# Sequence Changes in a Minibinder for an Ig-like Domain Repeat Protein

The target is an Ig-like domain repeat protein from Actinomycetes.

Target sequence: MHTWHVWRPLLNFYLRNVAFRTTTTELDLDTTQAGSSHMVRVTATATVDTVNTSVAAPSGTVEFYAGETYLESAKVRNGVATLRKAVDGALLDEPVVAQYKGDELFNESHSTPAS

Starting binder sequence: DKDLDLLQKKLIDLSDSDEEPSDSEMKSIYDELMSIISNYKKKNPHEKSKVIKNTVDEIESVLKFLFSLFFNQ

Computed backbone of the complex, before any changes:
């Protein structure tokens, strides 16, 4: 199976779509009682980790969800996106997920659910 | 890291080559790539970034597989 015309495109596909573009997103979730008994103040901190930190830090946006419900987006600054928001406590019956949307250099990723 | 930047550059250069390298040239390229990976691991024996560690291990595995396909033709 020696065909440079097959081998070279396989390497190219790997480099363009997989290698050096992979990210992970970690979510740290903290909740405190807000002003009313049914409201909860959420502090969600998403940390985006990358391979190529010497070239550029990840940029773009993280979206935060409770189950299927969109909460808010935050910009990534120095690899971190933070949401602080008071929400109905019933929303937090579902786990929270942070979804990094990627940028020109880095692929999207999402956190494991947090409660 | 300079080793990871060098690794990426050499892989891009190989993928952009219009002419097929000889078996001797491919072996030399393979040895260079493995040396760069080895040097990175030697300099960073306790790499704390899971993304970086997993990516380096993945690249090493993918390269071993791809080059084995080239040489086993």

Every structure and every binding outcome described here was computed, not measured in a laboratory.

## 1. Q73S

Q73 is the last residue of the binder, in the loop after helix 3. Its side chain hydrogen-bonded to both the backbone and the side chain of the target's H2, and also lay against that residue. The mutant replaced it with the shorter S73.

Predicted binding was essentially unchanged, and the starting design remained the running best. S73 made no lasting contact with the target. Since all the contacts with H2 vanished without a clear penalty, they were probably adding little at this end of the chain.

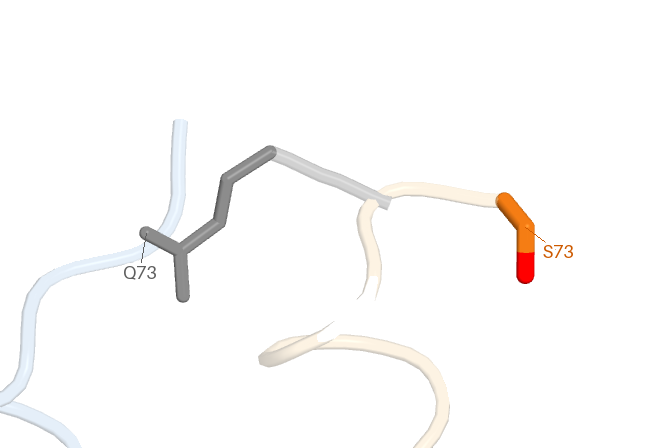
The Q73S change, with the old side chain in gray and the new one in orange; no target residue, which would be blue, is close enough to be drawn. Throughout, dashed lines are the polar contacts of just the one model drawn; the discussion ignores those that don't recur across predictions.

## 2. E20R

E20 lies in the loop between helices 1 and 2 of the binder. It hydrogen-bonded to the target's H2 and packed against H2 and W4. The change to R20 swapped a negative charge for a positive one on a longer side chain.

By the score, this mutant was level with the running best, which stayed in place. R20 kept the contact with the target's W4 but lost both contacts with H2. The likely reading is that a side chain resting beside W4 does not need a particular charge here.

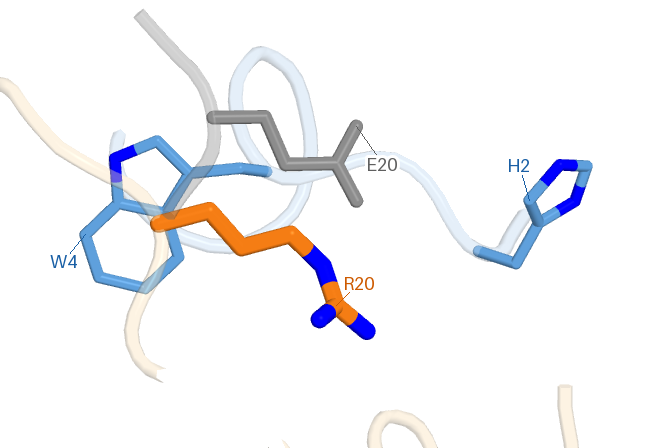
The E20R change, near H2 and W4 of the target.

## 3. V62L

V62, in helix 3 of the binder, packed against the target's Y14. L62 is also nonpolar, but slightly larger.

No clear difference in predicted binding appeared, so the running best was kept. L62 still packed against Y14. Elsewhere, the binder's S15 and D16 gained hydrogen bonds to the target's N12, while the backbone hydrogen bond from the binder's L66 to W7 was lost. One nonpolar side chain probably does much the same job as the other beside the ring of Y14.

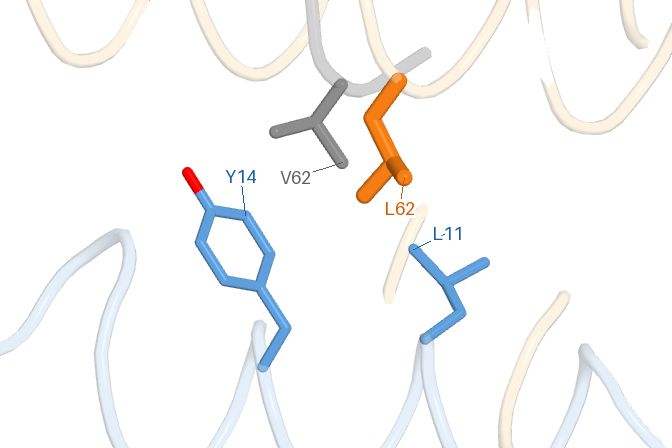
The V62L change, near L11 and Y14 of the target.

## 4. Q8E, P21A, K42E, V51L

This mutant carried four changes. Q8, in helix 1, packed against the target's F20 and hydrogen-bonded to N52. P21, in the loop after helix 1, lay against W4. K42, in helix 2, had no lasting contact with the target. V51, at the start of helix 3, packed against the target's T22, T24 and T50.

The set ranked about even with the running best, which was not replaced. E8 kept both of Q8's contacts, A21 lost its hold on W4, and E42 still touched nothing on the target. L51 reached more of the surface, adding the target's T23 and V51, as might be expected from its larger side chain. Small gains and losses may have cancelled out, but the set cannot show which change did what.

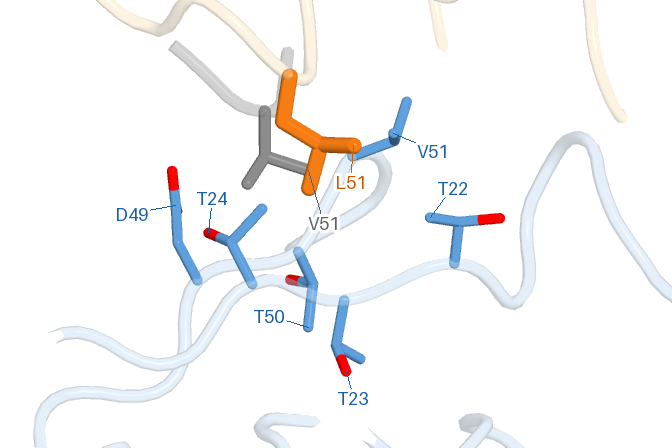
The V51L change, near T22, T23, T24, D49, T50 and V51 of the target.

## 5. Q8A

Here position 8 was changed alone. Q8 still packed against the target's F20 and hydrogen-bonded to N52. A8 is small and nonpolar, and its side chain cannot form a hydrogen bond.

This mutant was predicted to bind more tightly and became the new running best. A8 packed against both F20 and N52. Nearby, the binder's I12 came into contact with F20, and the hydrogen bond from the binder's D5 moved from the target's S54 to T53. A plausible reason is that a small nonpolar side chain suits the space beside F20 better than a longer polar one, enough to outweigh the lost hydrogen bond.

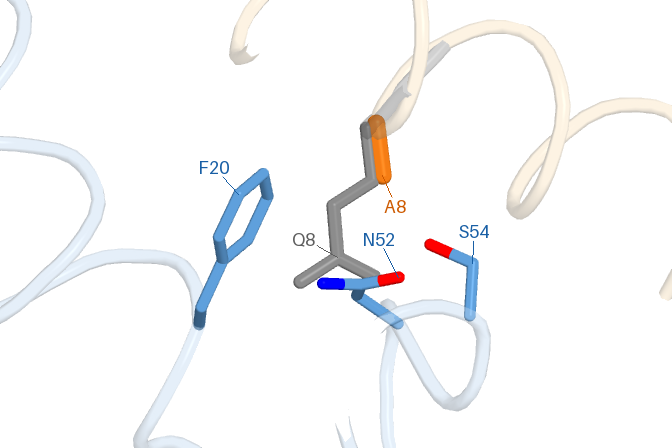
The Q8A change, near F20, N52 and S54 of the target.

## 6. S17K, D18L, P21A, L66F

Three of these changes fell in the loop after helix 1. S17 made backbone hydrogen bonds to the target's W4 and R8, D18 formed a salt bridge with R8, and P21 lay against W4. The fourth was in helix 3, where L66 packed against W7 and L11 and made a backbone hydrogen bond to W7.

Predicted binding was weaker, and the A8 design remained the running best. The binder settled into a shifted pose. K17 had no lasting contact, while L18 and A21 each made a backbone hydrogen bond to R8. F66 packed against W7, R8 and L11 but lost the backbone bond to W7. Leucine cannot replace the charge of D18 opposite R8, which may have contributed, but the four changes cannot be separated.

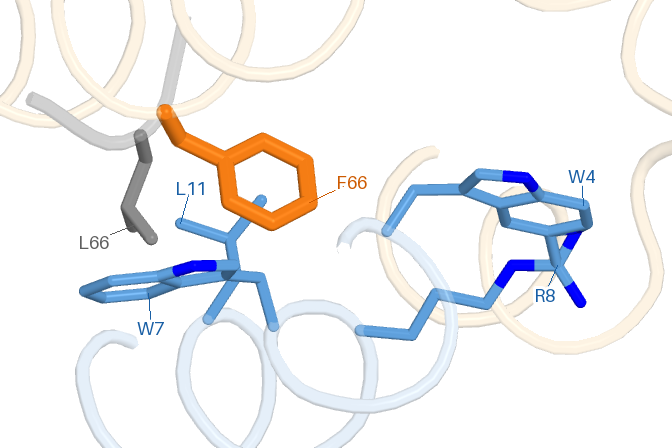
The L66F change, near W4, W7, R8 and L11 of the target.

## 7. L4R

L4, near the start of helix 1 in the binder, packed against the target's V51. The change to R4 put a long, positively charged side chain there.

The mutant came out superior by the score and replaced the running best. R4 formed a salt bridge with the target's D49, and its side chain also hydrogen-bonded to the backbone of T50. The salt bridge between the binder's D18 and the target's R8 was lost, yet the overall prediction still improved. The likely cause is the match of opposite charges between R4 and D49.

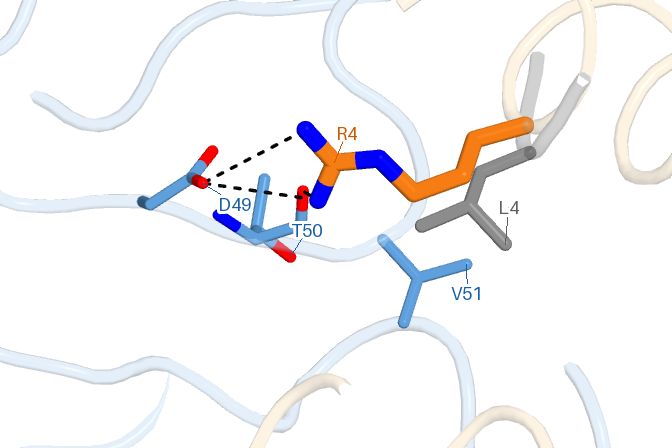
The L4R change, near D49, T50 and V51 of the target.

## 8. R4Q, A8H, E58M, Q73E

Two of these changes were in helix 1: R4, with its contacts to the target's D49 and T50, and A8, which packed against F20 and N52. E58, in helix 3, hydrogen-bonded to Y14 and packed against it. Q73, at the chain's end, now only lay against H2.

The prediction was much worse, and the running best stayed as it was. The model no longer placed the binder reliably on the target, so there are no new contacts to interpret. Q4 lacks the positive charge that faced D49, and H8 is much bulkier than alanine; either could have hurt, but the set does not show how much each change mattered.

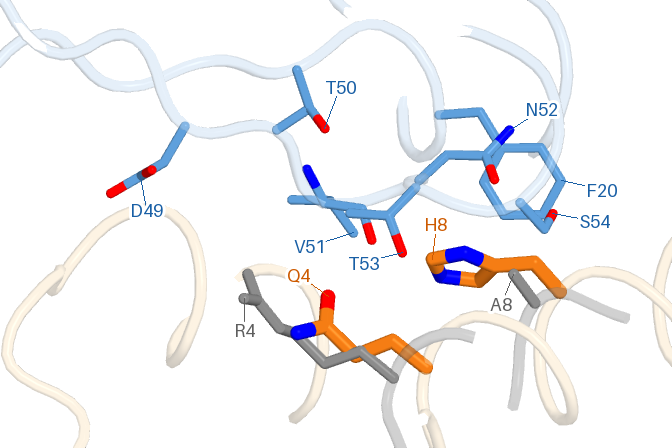
The R4Q and A8H changes, near F20, D49, T50, V51, N52, T53 and S54 of the target.

## 9. L63K, L66V

Both changes were in helix 3 of the binder. L63 only grazed the target's L11. L66 packed against W7 and L11, and its backbone hydrogen-bonded to W7.

This pair brought a large drop in predicted binding and was not carried forward. Again, the model gave no dependable placement, so the new residues' contacts are unknown. K63 introduced a positive charge beside nonpolar surroundings, while V66 offered a smaller nonpolar side chain. The charge is a reasonable suspect, but neither change was tried alone.

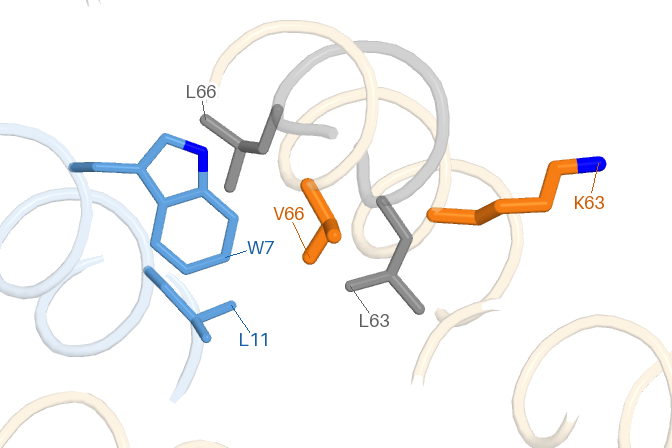
The L63K and L66V changes, near W7 and L11 of the target.

## 10. R4L, S17K, E58N, L66F

This mutant returned position 4 to leucine, removing the contacts of R4 with the target's D49 and T50. It also changed S17, whose backbone hydrogen-bonded to W4 and R8; E58, which hydrogen-bonded to Y14 and packed against it; and L66, which touched W7 and L11.

It was predicted to bind more weakly, leaving the running best in place. L4 rested against the target's V51. K17 kept both backbone hydrogen bonds and added packing against W4, N58 merely skimmed Y14, and F66 lay against W4 and W7. Losing the charge opposite D49 is a likely contributor, though the other three changes may have added to the loss.

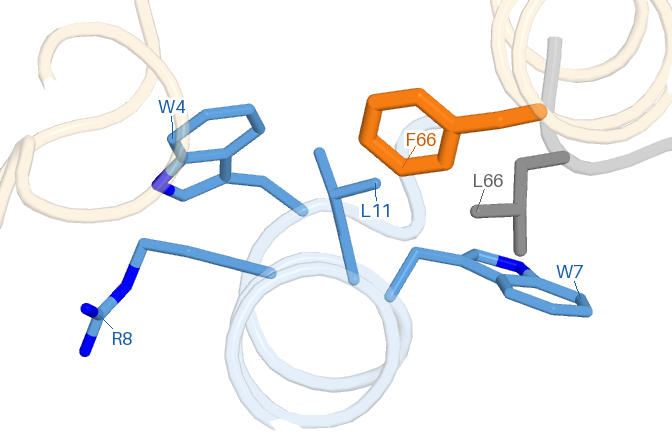
The L66F change, near W4, W7, R8 and L11 of the target.

## 11. I12L, S17K

I12, in helix 1 of the binder, packed against the target's F20. S17, in the loop that follows, made backbone hydrogen bonds to W4 and R8.

This pair scored better than the running best and took its place. L12 still packed against F20, and K17 kept the same backbone hydrogen bonds. Elsewhere, the binder's S15 gained a hydrogen bond to the target's N12, and L69 came to rest against M1. The contacts at the two changed positions barely differ, so they do not explain the gain, nor can it be assigned to either change.

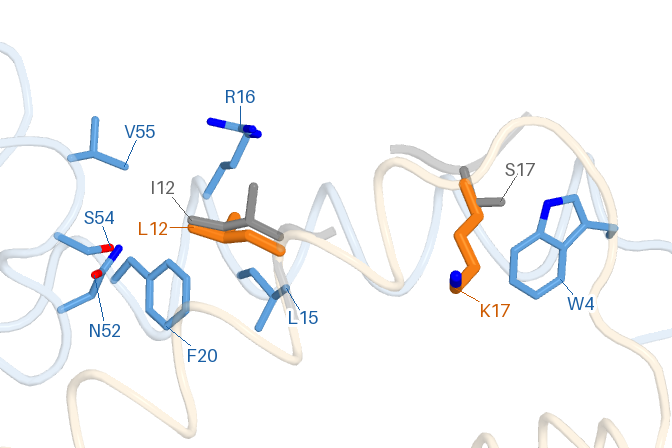
The I12L and S17K changes, near W4, L15, R16, F20, N52, S54 and V55 of the target.

## 12. R4L

This mutant tested leucine at position 4 again, this time alone. In the running best, R4 held its salt bridge with the target's D49, hydrogen-bonded to the backbone of T50 and packed against V51.

Predicted binding was weaker, so R4 was retained. L4 made only a glancing contact with the target's V51. A nonpolar side chain cannot pair with the negative charge of D49, which probably accounts for the loss.

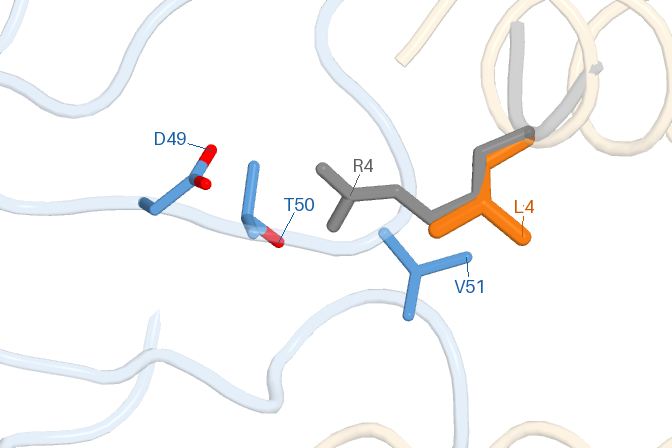
The R4L change, near D49, T50 and V51 of the target.

## 13. E20G

E20, in the loop after helix 1, packed against the target's W4. Glycine has no side chain beyond a hydrogen atom, so this change removed nearly all of that contact.

The score barely distinguished this mutant from the running best, which was kept. G20 just brushed W4, and contacts from the binder's L69 to M1 and F70 to W4 also disappeared. The packing of E20 against W4 was probably worth little by itself.

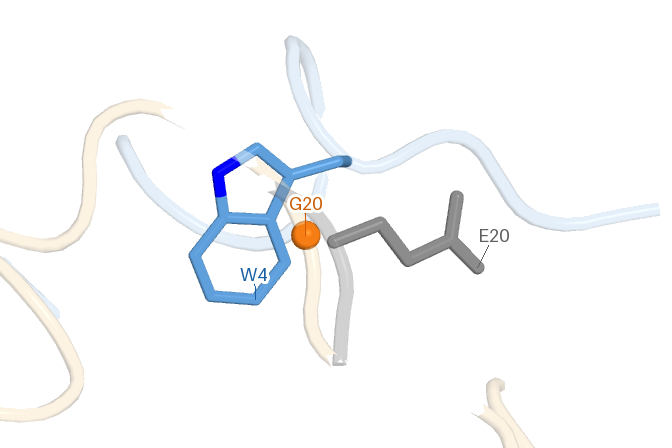
The E20G change, near W4 of the target.

## 14. D5S, K10V, E20D, E58L

D5, in helix 1, made only light contact with the target's V51, T53 and S54. K10, also in helix 1, had no lasting contact. E20 packed against W4, and E58, in helix 3, both hydrogen-bonded to Y14 and packed against it.

Together, these changes gave stronger predicted binding, and the mutant became the running best. S5 made a backbone hydrogen bond to T53 and packed against S54. V10 still touched nothing on the target. D20 packed against W4 and H5 and hydrogen-bonded to H5, while L58 kept the packing against Y14 without the hydrogen bond. The new contacts at positions 5 and 20 may have helped, but no single change can be credited.

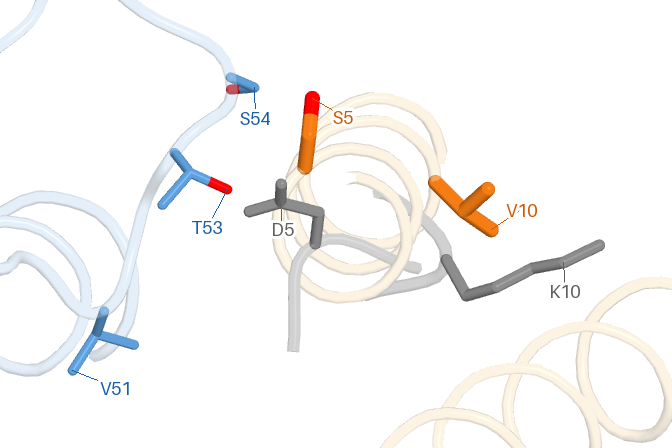
The D5S and K10V changes, near V51, T53 and S54 of the target.

## 15. S5Q

S5, in helix 1 of the binder, made a backbone hydrogen bond to the target's T53 and packed against S54. Q5 is also polar, but considerably larger.

This single change made the prediction far worse, and S5 was kept in the running best. The model no longer offered a trustworthy pose, so no replacement contacts can be described. Since both serine and the earlier aspartate are smaller than glutamine, excess size is the likeliest problem.

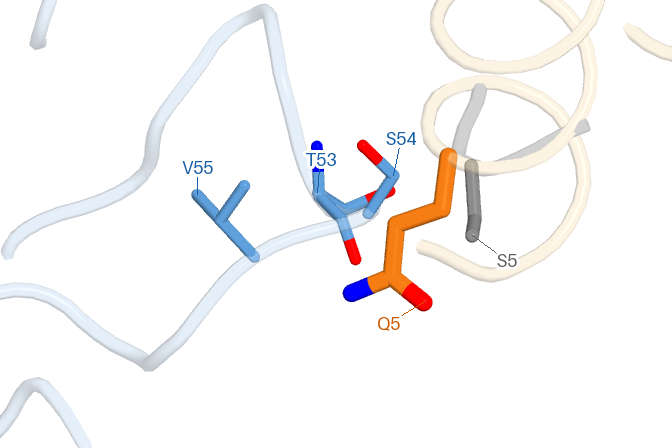
The S5Q change, near T53, S54 and V55 of the target.

## 16. R4S, P21L, I52R, F65E

R4 paired with the target's D49 and hydrogen-bonded to the backbone of T50. P21, in the loop after helix 1, lay against W4. I52, in helix 3, packed against T24 and D49, while F65, farther along that helix, had no lasting contact with the target.

The mutant was inferior by a wide margin and was set aside. Its placement on the target was too uncertain to yield contacts. Removing the charge of R4 probably contributed, as replacing that residue alone had already weakened the prediction. The much larger drop here suggests that other changes also did harm, but it does not identify them.

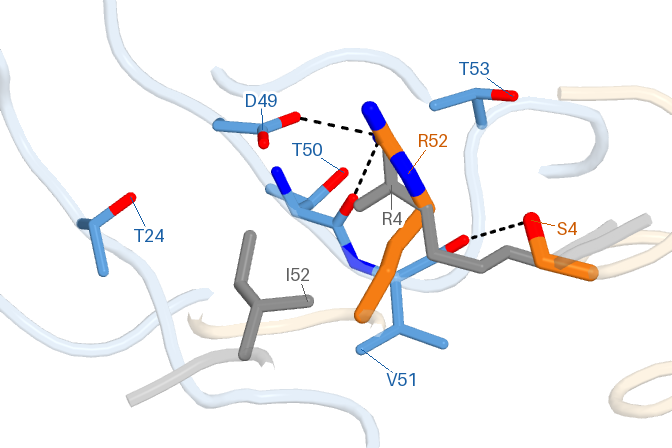
The R4S and I52R changes, near T24, D49, T50, V51 and T53 of the target.

## The final design

The best design overall was the mutant from trial 14. It combines L4R, D5S, Q8A, K10V, I12L, S17K, E20D and E58L, and is predicted to bind far more tightly than the starting design.

Final binder sequence: DKDRSLLAKVLLDLSDKDEDPSDSEMKSIYDELMSIISNYKKKNPHEKSKVIKNTVDLIESVLKFLFSLFFNQ

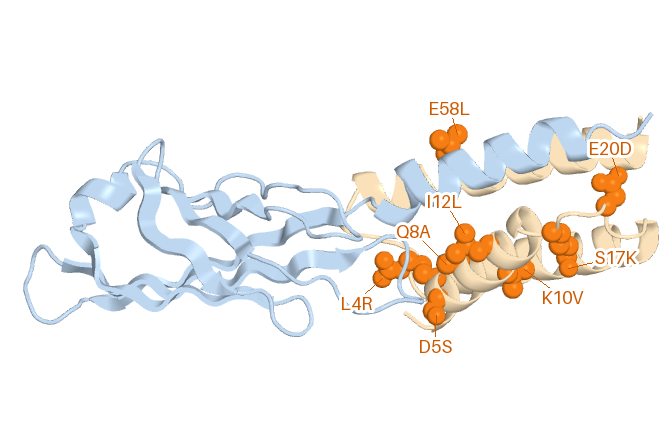
The whole final complex, with the target in pale blue, the binder in pale orange and the side chains that differ from the start shown as orange spheres.

## What this target wants from a binder

The predictions favor a positive charge at binder position 4, where arginine faces the target's D49. This is the best-supported lesson: introducing arginine alone helped, and replacing it alone with leucine hurt.

Helix 1 also carries much of the interface. At position 8, small, nonpolar alanine is favored over glutamine beside F20. At position 5, a small residue such as serine is favored, and glutamine is best avoided. Nonpolar residues at positions 11, 12 and 14 cover L15, F20 and W4, although the gain with L12 came alongside K17.

In helix 3, nonpolar side chains at 51, 52, 58 and 66 suit the surface they meet. Leucine at 58 works in the final design, but its own effect is unknown. At 66, leucine is the safer choice: phenylalanine and valine appeared only in losing mutants, though always with other changes. Lysine at 63 and arginine at 52 deserve similar caution.

Some positions look forgiving. Position 20 accepted arginine or glycine with no clear change, position 62 accepted leucine, and position 73 accepted serine. The predictions therefore favor protecting the charge pair with D49 and the close-fitting parts of helix 1 before adjusting the edges.